# Mutating a minibinder against a sensor histidine kinase

The target was a sensor histidine kinase from Streptosporangiaceae.

Target sequence: LAPQPCLARLDDLVDQMRAAGLDVRLNVEGEPVPLPAGLDLSAYRIVQEALANTLRHAGPTGVGVTIAYRPRVLSLEILDQGPRVGRTGHGGGAGHGLIGMRERVALFQGRLSTGPLPGGGYGVRVTLPLAARVRPGEVVT

Starting binder sequence: SIPAIVAHFRGQLPPKLRRKFDKIMREVLRLLRKYAGQGHTKKETIRLLAAFLVAYIANDKGDDTEDEKDDLFFVTHQAIFAVTDYYYRYLN

Predicted complex (target, then binder):
Amino acid sequence: LAPQPCLARLDDLVDQMRAAGLDVRLNVEGEPVPLPAGLDLSAYRIVQEALANTLRHAGPTGVGVTIAYRPRVLSLEILDQGPRVGRTGHGGGAGHGLIGMRERVALFQGRLSTGPLPGGGYGVRVTLPLAARVRPGEVVT
Amino acid sequence: SIPAIVAHFRGQLPPKLRRKFDKIMREVLRLLRKYAGQGHTKKETIRLLAAFLVAYIANDKGDDTEDEKDDLFFVTHQAIFAVTDYYYRYLN
Repeated sequence: LAPQPCLARLDDLVDQMRAAGLDVRLNVEGEPVPLPAGLDLSAYRIVQEALANTLRHAGPTGVGVTIAYRPRVLSLEILDQGPRVGRTGHGGGAGHGLIGMRERVALFQGRLSTGPLPGGGYGVRVTLPLAARVRPGEVVT
Repeated sequence: SIPAIVAHFRGQLPPKLRRKFDKIMREVLRLLRKYAGQGHTKKETIRLLAAFLVAYIANDKGDDTEDEKDDLFFVTHQAIFAVTDYYYRYLN
């Protein structure tokens, strides 16, 4: 059976993008914790879309992917080294295929920051809130 | 199957982009068979097909916006991975 996309399967995605020509470096920070399935899938799709955009706009190049598990947020950072084509400016729109990404991030009340990097290349930075539940026994005033 | 895989990804695109996706995938499938027949590994074939897709979209003279080209690229490169994996697993 084909495995479902999830962050635990990022090594498969990295292998695919390396075959396509990207020098992908994956860094995982913090203690991986189980994520809600919808959040997990969306995080995977965000990384996937960002890597595809690097390939389209920069061609073969280096790209760093950082997944950070923090107590209240999941952080995703995808920073490529292009400088072939790393800025928006075509057709009057900002998008680097990021419209679906914006909708995914908004679905989870996250934040998305994208744009050219000072030294060249393009950055995608996402934070997705993790569980904000009131624990049993806690009083919320 | 290959046709089912292609139909799956086609459905993820807005209708405006589907005719162009069909054109790209016809050439992708022709090249996939050619490269596999020439003895290329799955990884080599993926690299060659990815290069084809990058070049196709960069040289296309249609009126698509950059956002539309990014969306087309995103969906099509996934289709390439899927059809190539299927071909090498079951048909090569």

All structures and effects on binding described here were computed by a model, not measured.

## Round 1: I46L/Q78M

With I46L/Q78M, the binder was predicted to bind far more weakly than the starting design, which remained the working design. I46, on binder helix 3, had rested against target A19 and A20, and Q78, on helix 4, against target Q48. The variant could not be placed reliably on the target, and neither mutation could be blamed alone.

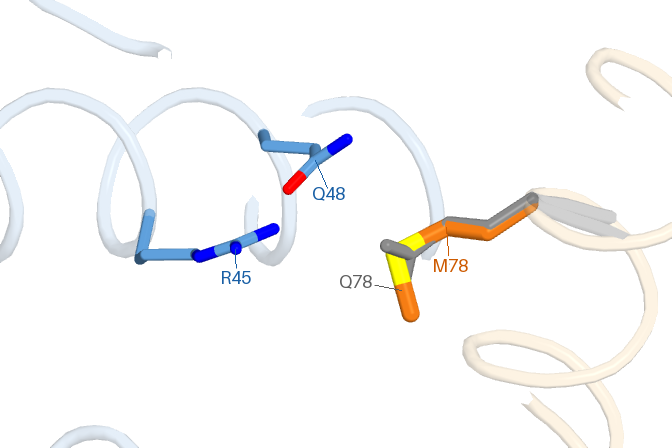
Q78M overlaid on the earlier design's pose, with the old side chain in gray, the new one in orange, and target R45 and Q48 in blue. These views use one predicted model apiece and draw its polar contacts as dashes; the text goes by what most predictions agree on, which may be fewer bonds.

## Round 2: D71F

D71F was predicted to bind more tightly and became the working design. Neither side chain at this helix 4 position kept a steady contact with the target, but binder Q78 gained a hydrogen bond to target R45. The benefit may therefore have been indirect, perhaps a shift in how the helix sat.

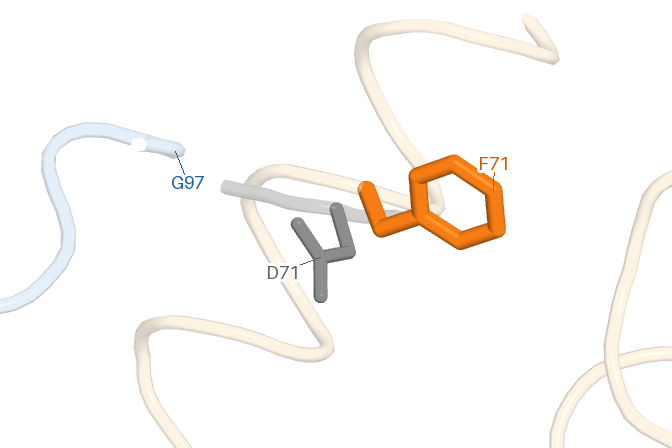
D71F, shown with target G97.

## Round 3: I46W/F81V

I46W/F81V was predicted to bind more weakly and was dropped. The tryptophan touched target Q16 and A19 instead of A19 and A20. On helix 4, F81 had covered target Q16, M17 and A20, whereas valine reached only Q16. Binder H77 picked up target M17, but binder R47 lost target A20 and G21. Uncovering A20 plausibly hurt, though either mutation could have been responsible.

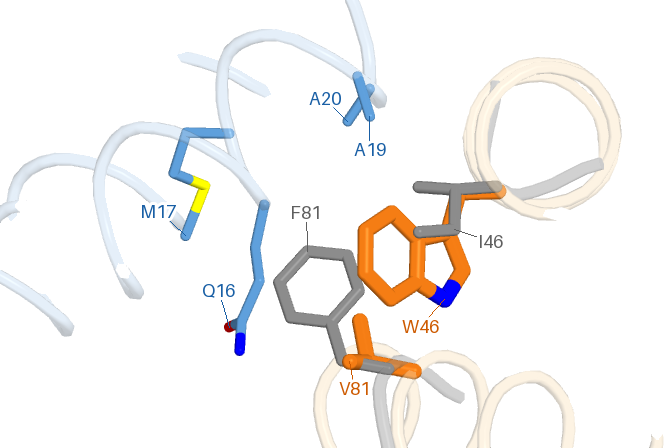
I46W/F81V with target Q16, M17, A19 and A20.

## Round 4: K69A

The K69A variant was predicted to bind far more weakly. K69, on helix 4, had lain against target R56, so alanine removed a close pairing of positive charges, yet no dependable pose emerged. The packing of lysine's long chain may have mattered more than the repulsion.

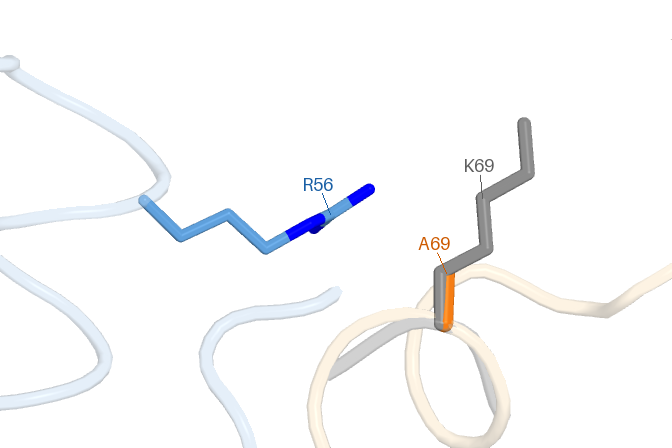
K69A overlaid on the earlier pose, with target R56.

## Round 5: F74I

F74I gave a binder predicted to bind much more weakly. The ring of F74, on helix 4, had leaned on target Q48 and E49, and the variant's placement was uncertain. Isoleucine is also hydrophobic, so its shape, branched close to the backbone, may have been the problem.

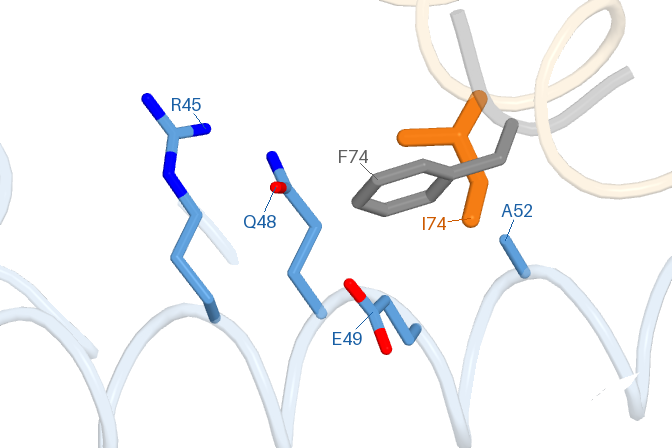
F74I with target R45, Q48, E49 and A52.

## Round 6: R47I/F73S

With R47I/F73S, the design was predicted to bind far more weakly. R47, on helix 3, had touched target A20 and G21, while F73, on helix 4, had nestled against target A52, L55 and R56. A small, polar serine would probably replace that ring poorly, but with paired mutations and no reliable pose, the cause stayed open.

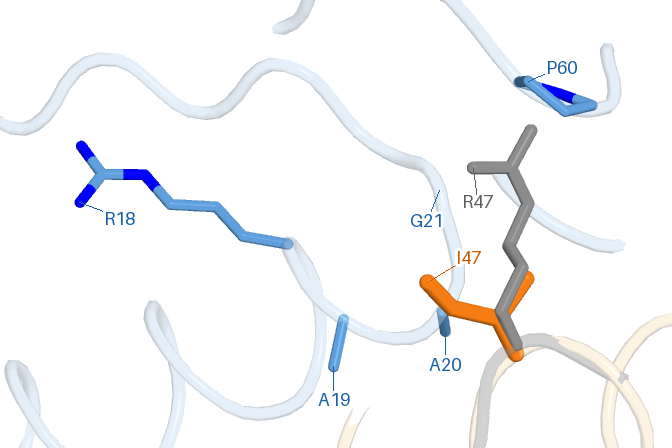
R47I overlaid on the earlier pose, with target R18, A19, A20, G21 and P60.

## Round 7: D67M

D67M was predicted to bind much more weakly. In the working design, D67 on helix 4 touched target I99. Methionine might seem a natural partner for isoleucine, but the model found no convincing arrangement, and the old contact did not explain the loss.

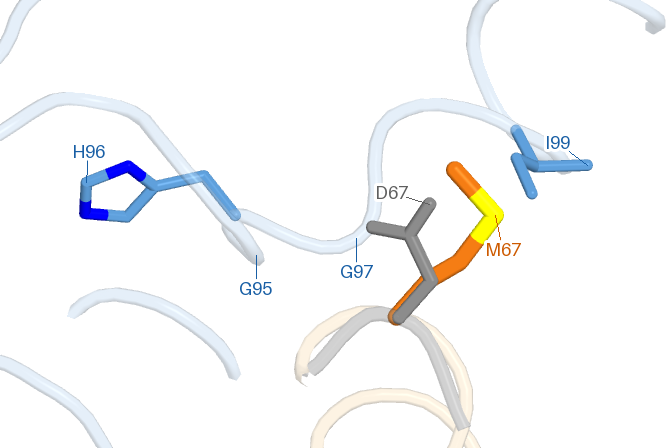
D67M overlaid on the earlier pose, with target G95, H96, G97 and I99.

## Round 8: F81N

The binder carrying F81N was predicted to bind far more weakly. Phenylalanine had spanned target Q16, M17 and A20, and with asparagine the complex was poorly defined. Together with the valine in round 3, this suggested that the largely nonpolar patch needs a big hydrophobic partner.

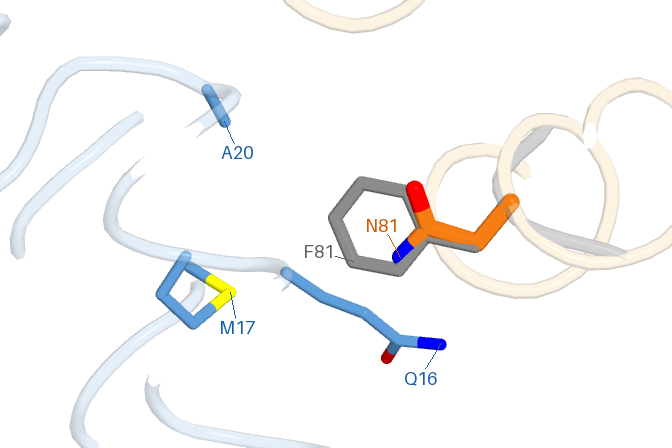
F81N overlaid on the earlier pose, with target Q16, M17 and A20.

## Round 9: D67S/K69F

D67S/K69F was predicted to bind much more weakly. It replaced the side chains touching target I99 and R56, respectively, and left no trustworthy pose. Their effects could not be separated, although each position had already been sensitive to a single mutation.

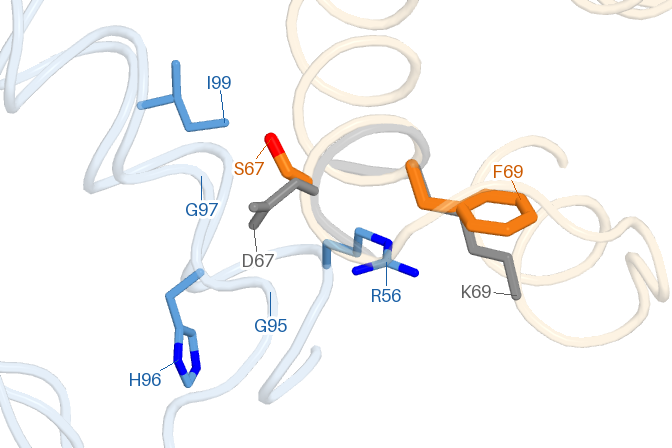
D67S/K69F overlaid on the earlier pose, with target R56, G95, H96, G97 and I99.

## Round 10: V54R/F74L

V54R/F74L was predicted to bind more tightly, and both mutations joined D71F in the working design. V54, on helix 3, had only grazed target L55 and R56. The longer arginine hydrogen-bonded to the backbone of target L55, R56 and H57 and lay against R56 and G59. Binder L74 touched target Q48 and A52, where phenylalanine had touched Q48 and E49.

Elsewhere, binder Q78 moved its hydrogen bond from target R45 to Q48, and binder H77 gained target M17. Binder K43 and R47 lost target A19 and A20, respectively. The new backbone bonds were a plausible source of the gain, and leucine may have fitted better than isoleucine because it branches farther out, but neither mutation was tried alone.

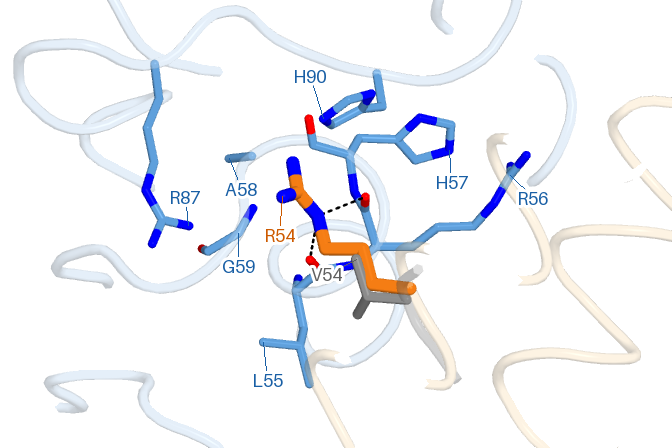
V54R with target L55, R56, H57, A58, G59, R87 and H90.

## Round 11: R47Q

With R47Q, the binder was predicted to bind more weakly. Arginine had reached target G21 and P60, while the shorter glutamine met only A20. Binder D70 also lost its packing against target G97. Since R47 had formed no salt bridge, its reach may have counted for more than its charge.

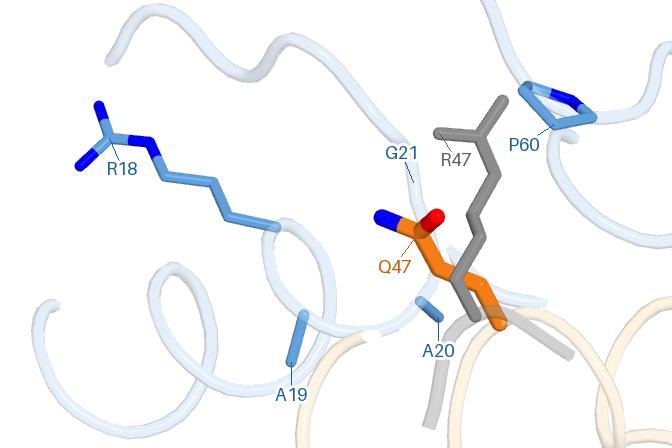
R47Q with target R18, A19, A20, G21 and P60.

## Round 12: E66I

E66I was predicted to bind far more weakly. E66, on helix 4, had formed a salt bridge with target R56, which uncharged isoleucine cannot do. The variant had no well-defined position on the target, possibly because that pairing was gone.

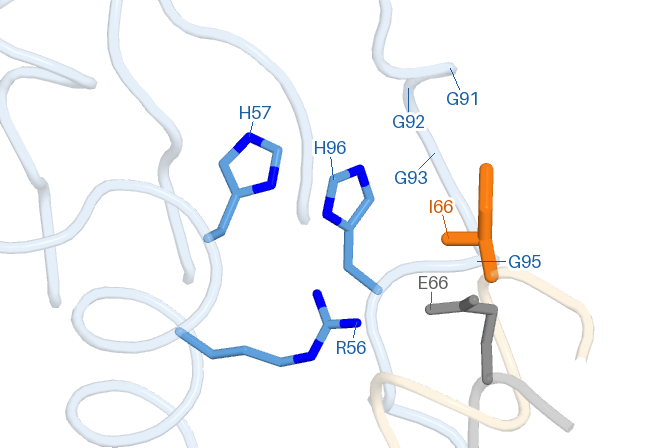
E66I with target R56, H57, G91, G92, G93, G95 and H96.

## Round 13: E66L

E66L was also predicted to bind far more weakly, with no reliable pose. Leucine suits helices better than isoleucine but is equally unable to form a salt bridge with target R56. The shared outcome pointed to the missing negative charge more than to shape.

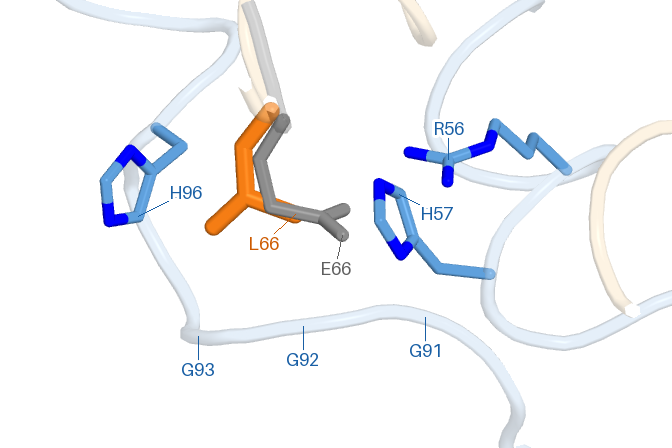
E66L overlaid on the earlier pose, with target R56, H57, G91, G92, G93 and H96.

## Round 14: F73L

The F73L variant was predicted to bind much more weakly. Leucine kept the position hydrophobic, yet the model could not settle on a placement. Target A52, L55 and R56 seemed to need the broad face of the ring, a reading consistent with round 6.

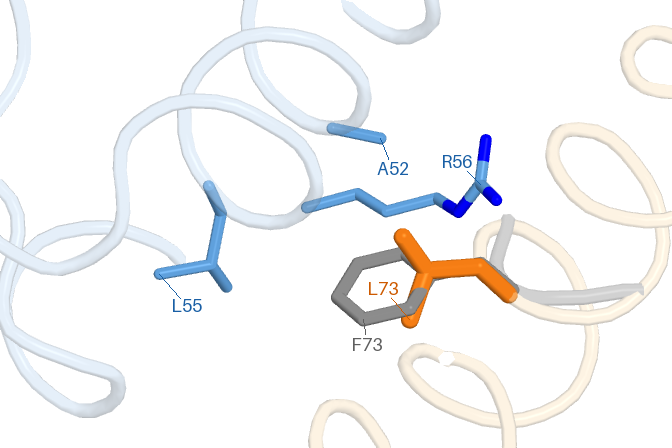
F73L overlaid on the earlier pose, with target A52, L55 and R56.

## Round 15: Q78E

Q78E was predicted to bind more weakly and was not kept. Glutamate preserved the hydrogen bond to target Q48 and added a salt bridge with target R45, so the contacts alone did not explain the result. Partly withdrawing a charge from water may have cost more than the pairing returned.

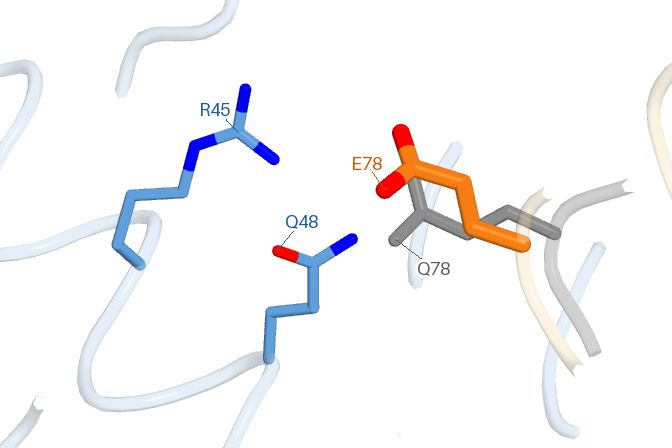
Q78E with target R45 and Q48.

## Round 16: H77L

H77L was predicted to bind far more tightly and entered the working design. On helix 4, histidine had touched only target M17, while leucine reached both M17 and L55. Binder K43 regained target A19, and binder Q78 added a hydrogen bond to target R45 and packing against Q48. A nonpolar side chain probably suited the methionine and leucine better than a polar ring did.

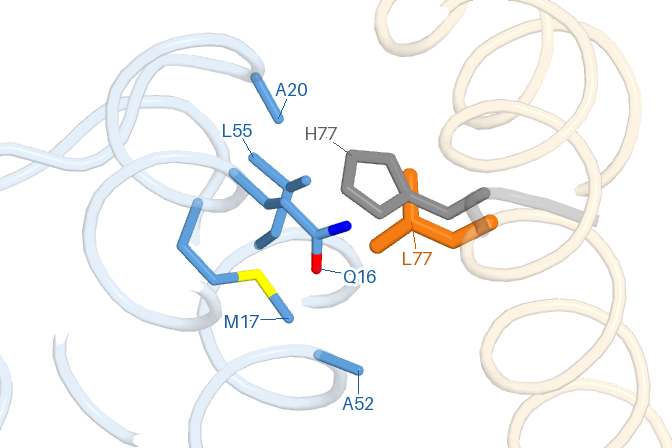
H77L with target Q16, M17, A20, A52 and L55.

## What this target wants from a binder

The best design overall carried V54R/D71F/F74L/H77L. It had a confidently modelled interface and was predicted to bind far more tightly than the start.

Final binder sequence: SIPAIVAHFRGQLPPKLRRKFDKIMREVLRLLRKYAGQGHTKKETIRLLAAFLRAYIANDKGDDTEDEKDFLFLVTLQAIFAVTDYYYRYLN

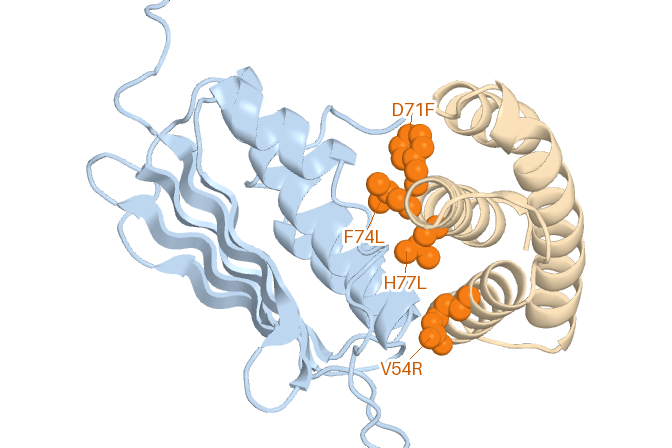
The whole final complex, with the target in pale blue, the binder in pale orange, and side chains that differ from the start as orange spheres.

The predictions favored a hydrophobic stripe along binder helix 4: phenylalanine at 73 against target A52, L55 and R56, leucine at 77 against target M17 and L55, and phenylalanine at 81 over target Q16, M17 and A20. Leucine was accommodated at binder position 74 alongside V54R, and phenylalanine at 71 helped without a steady contact.

Around that stripe, they favored specific polar partners. Target R56 formed salt bridges with binder E66 and D70, the latter never mutated, and rested against binder K69. Neutral glutamine at binder position 78 hydrogen-bonded to target R45 and Q48. On helix 3, long arginines reached target P60 from position 47 and the backbone of target L55 and R56 from position 54, while binder I46 covered target A19 and A20.

The predictions argued against shrinking binder F73 or F81, making position 66 hydrophobic, or introducing R47Q, D67M, K69A, F74I or Q78E. Simple charge matching was an unreliable guide, since removing a like-charge pair and adding a salt bridge each weakened predicted binding.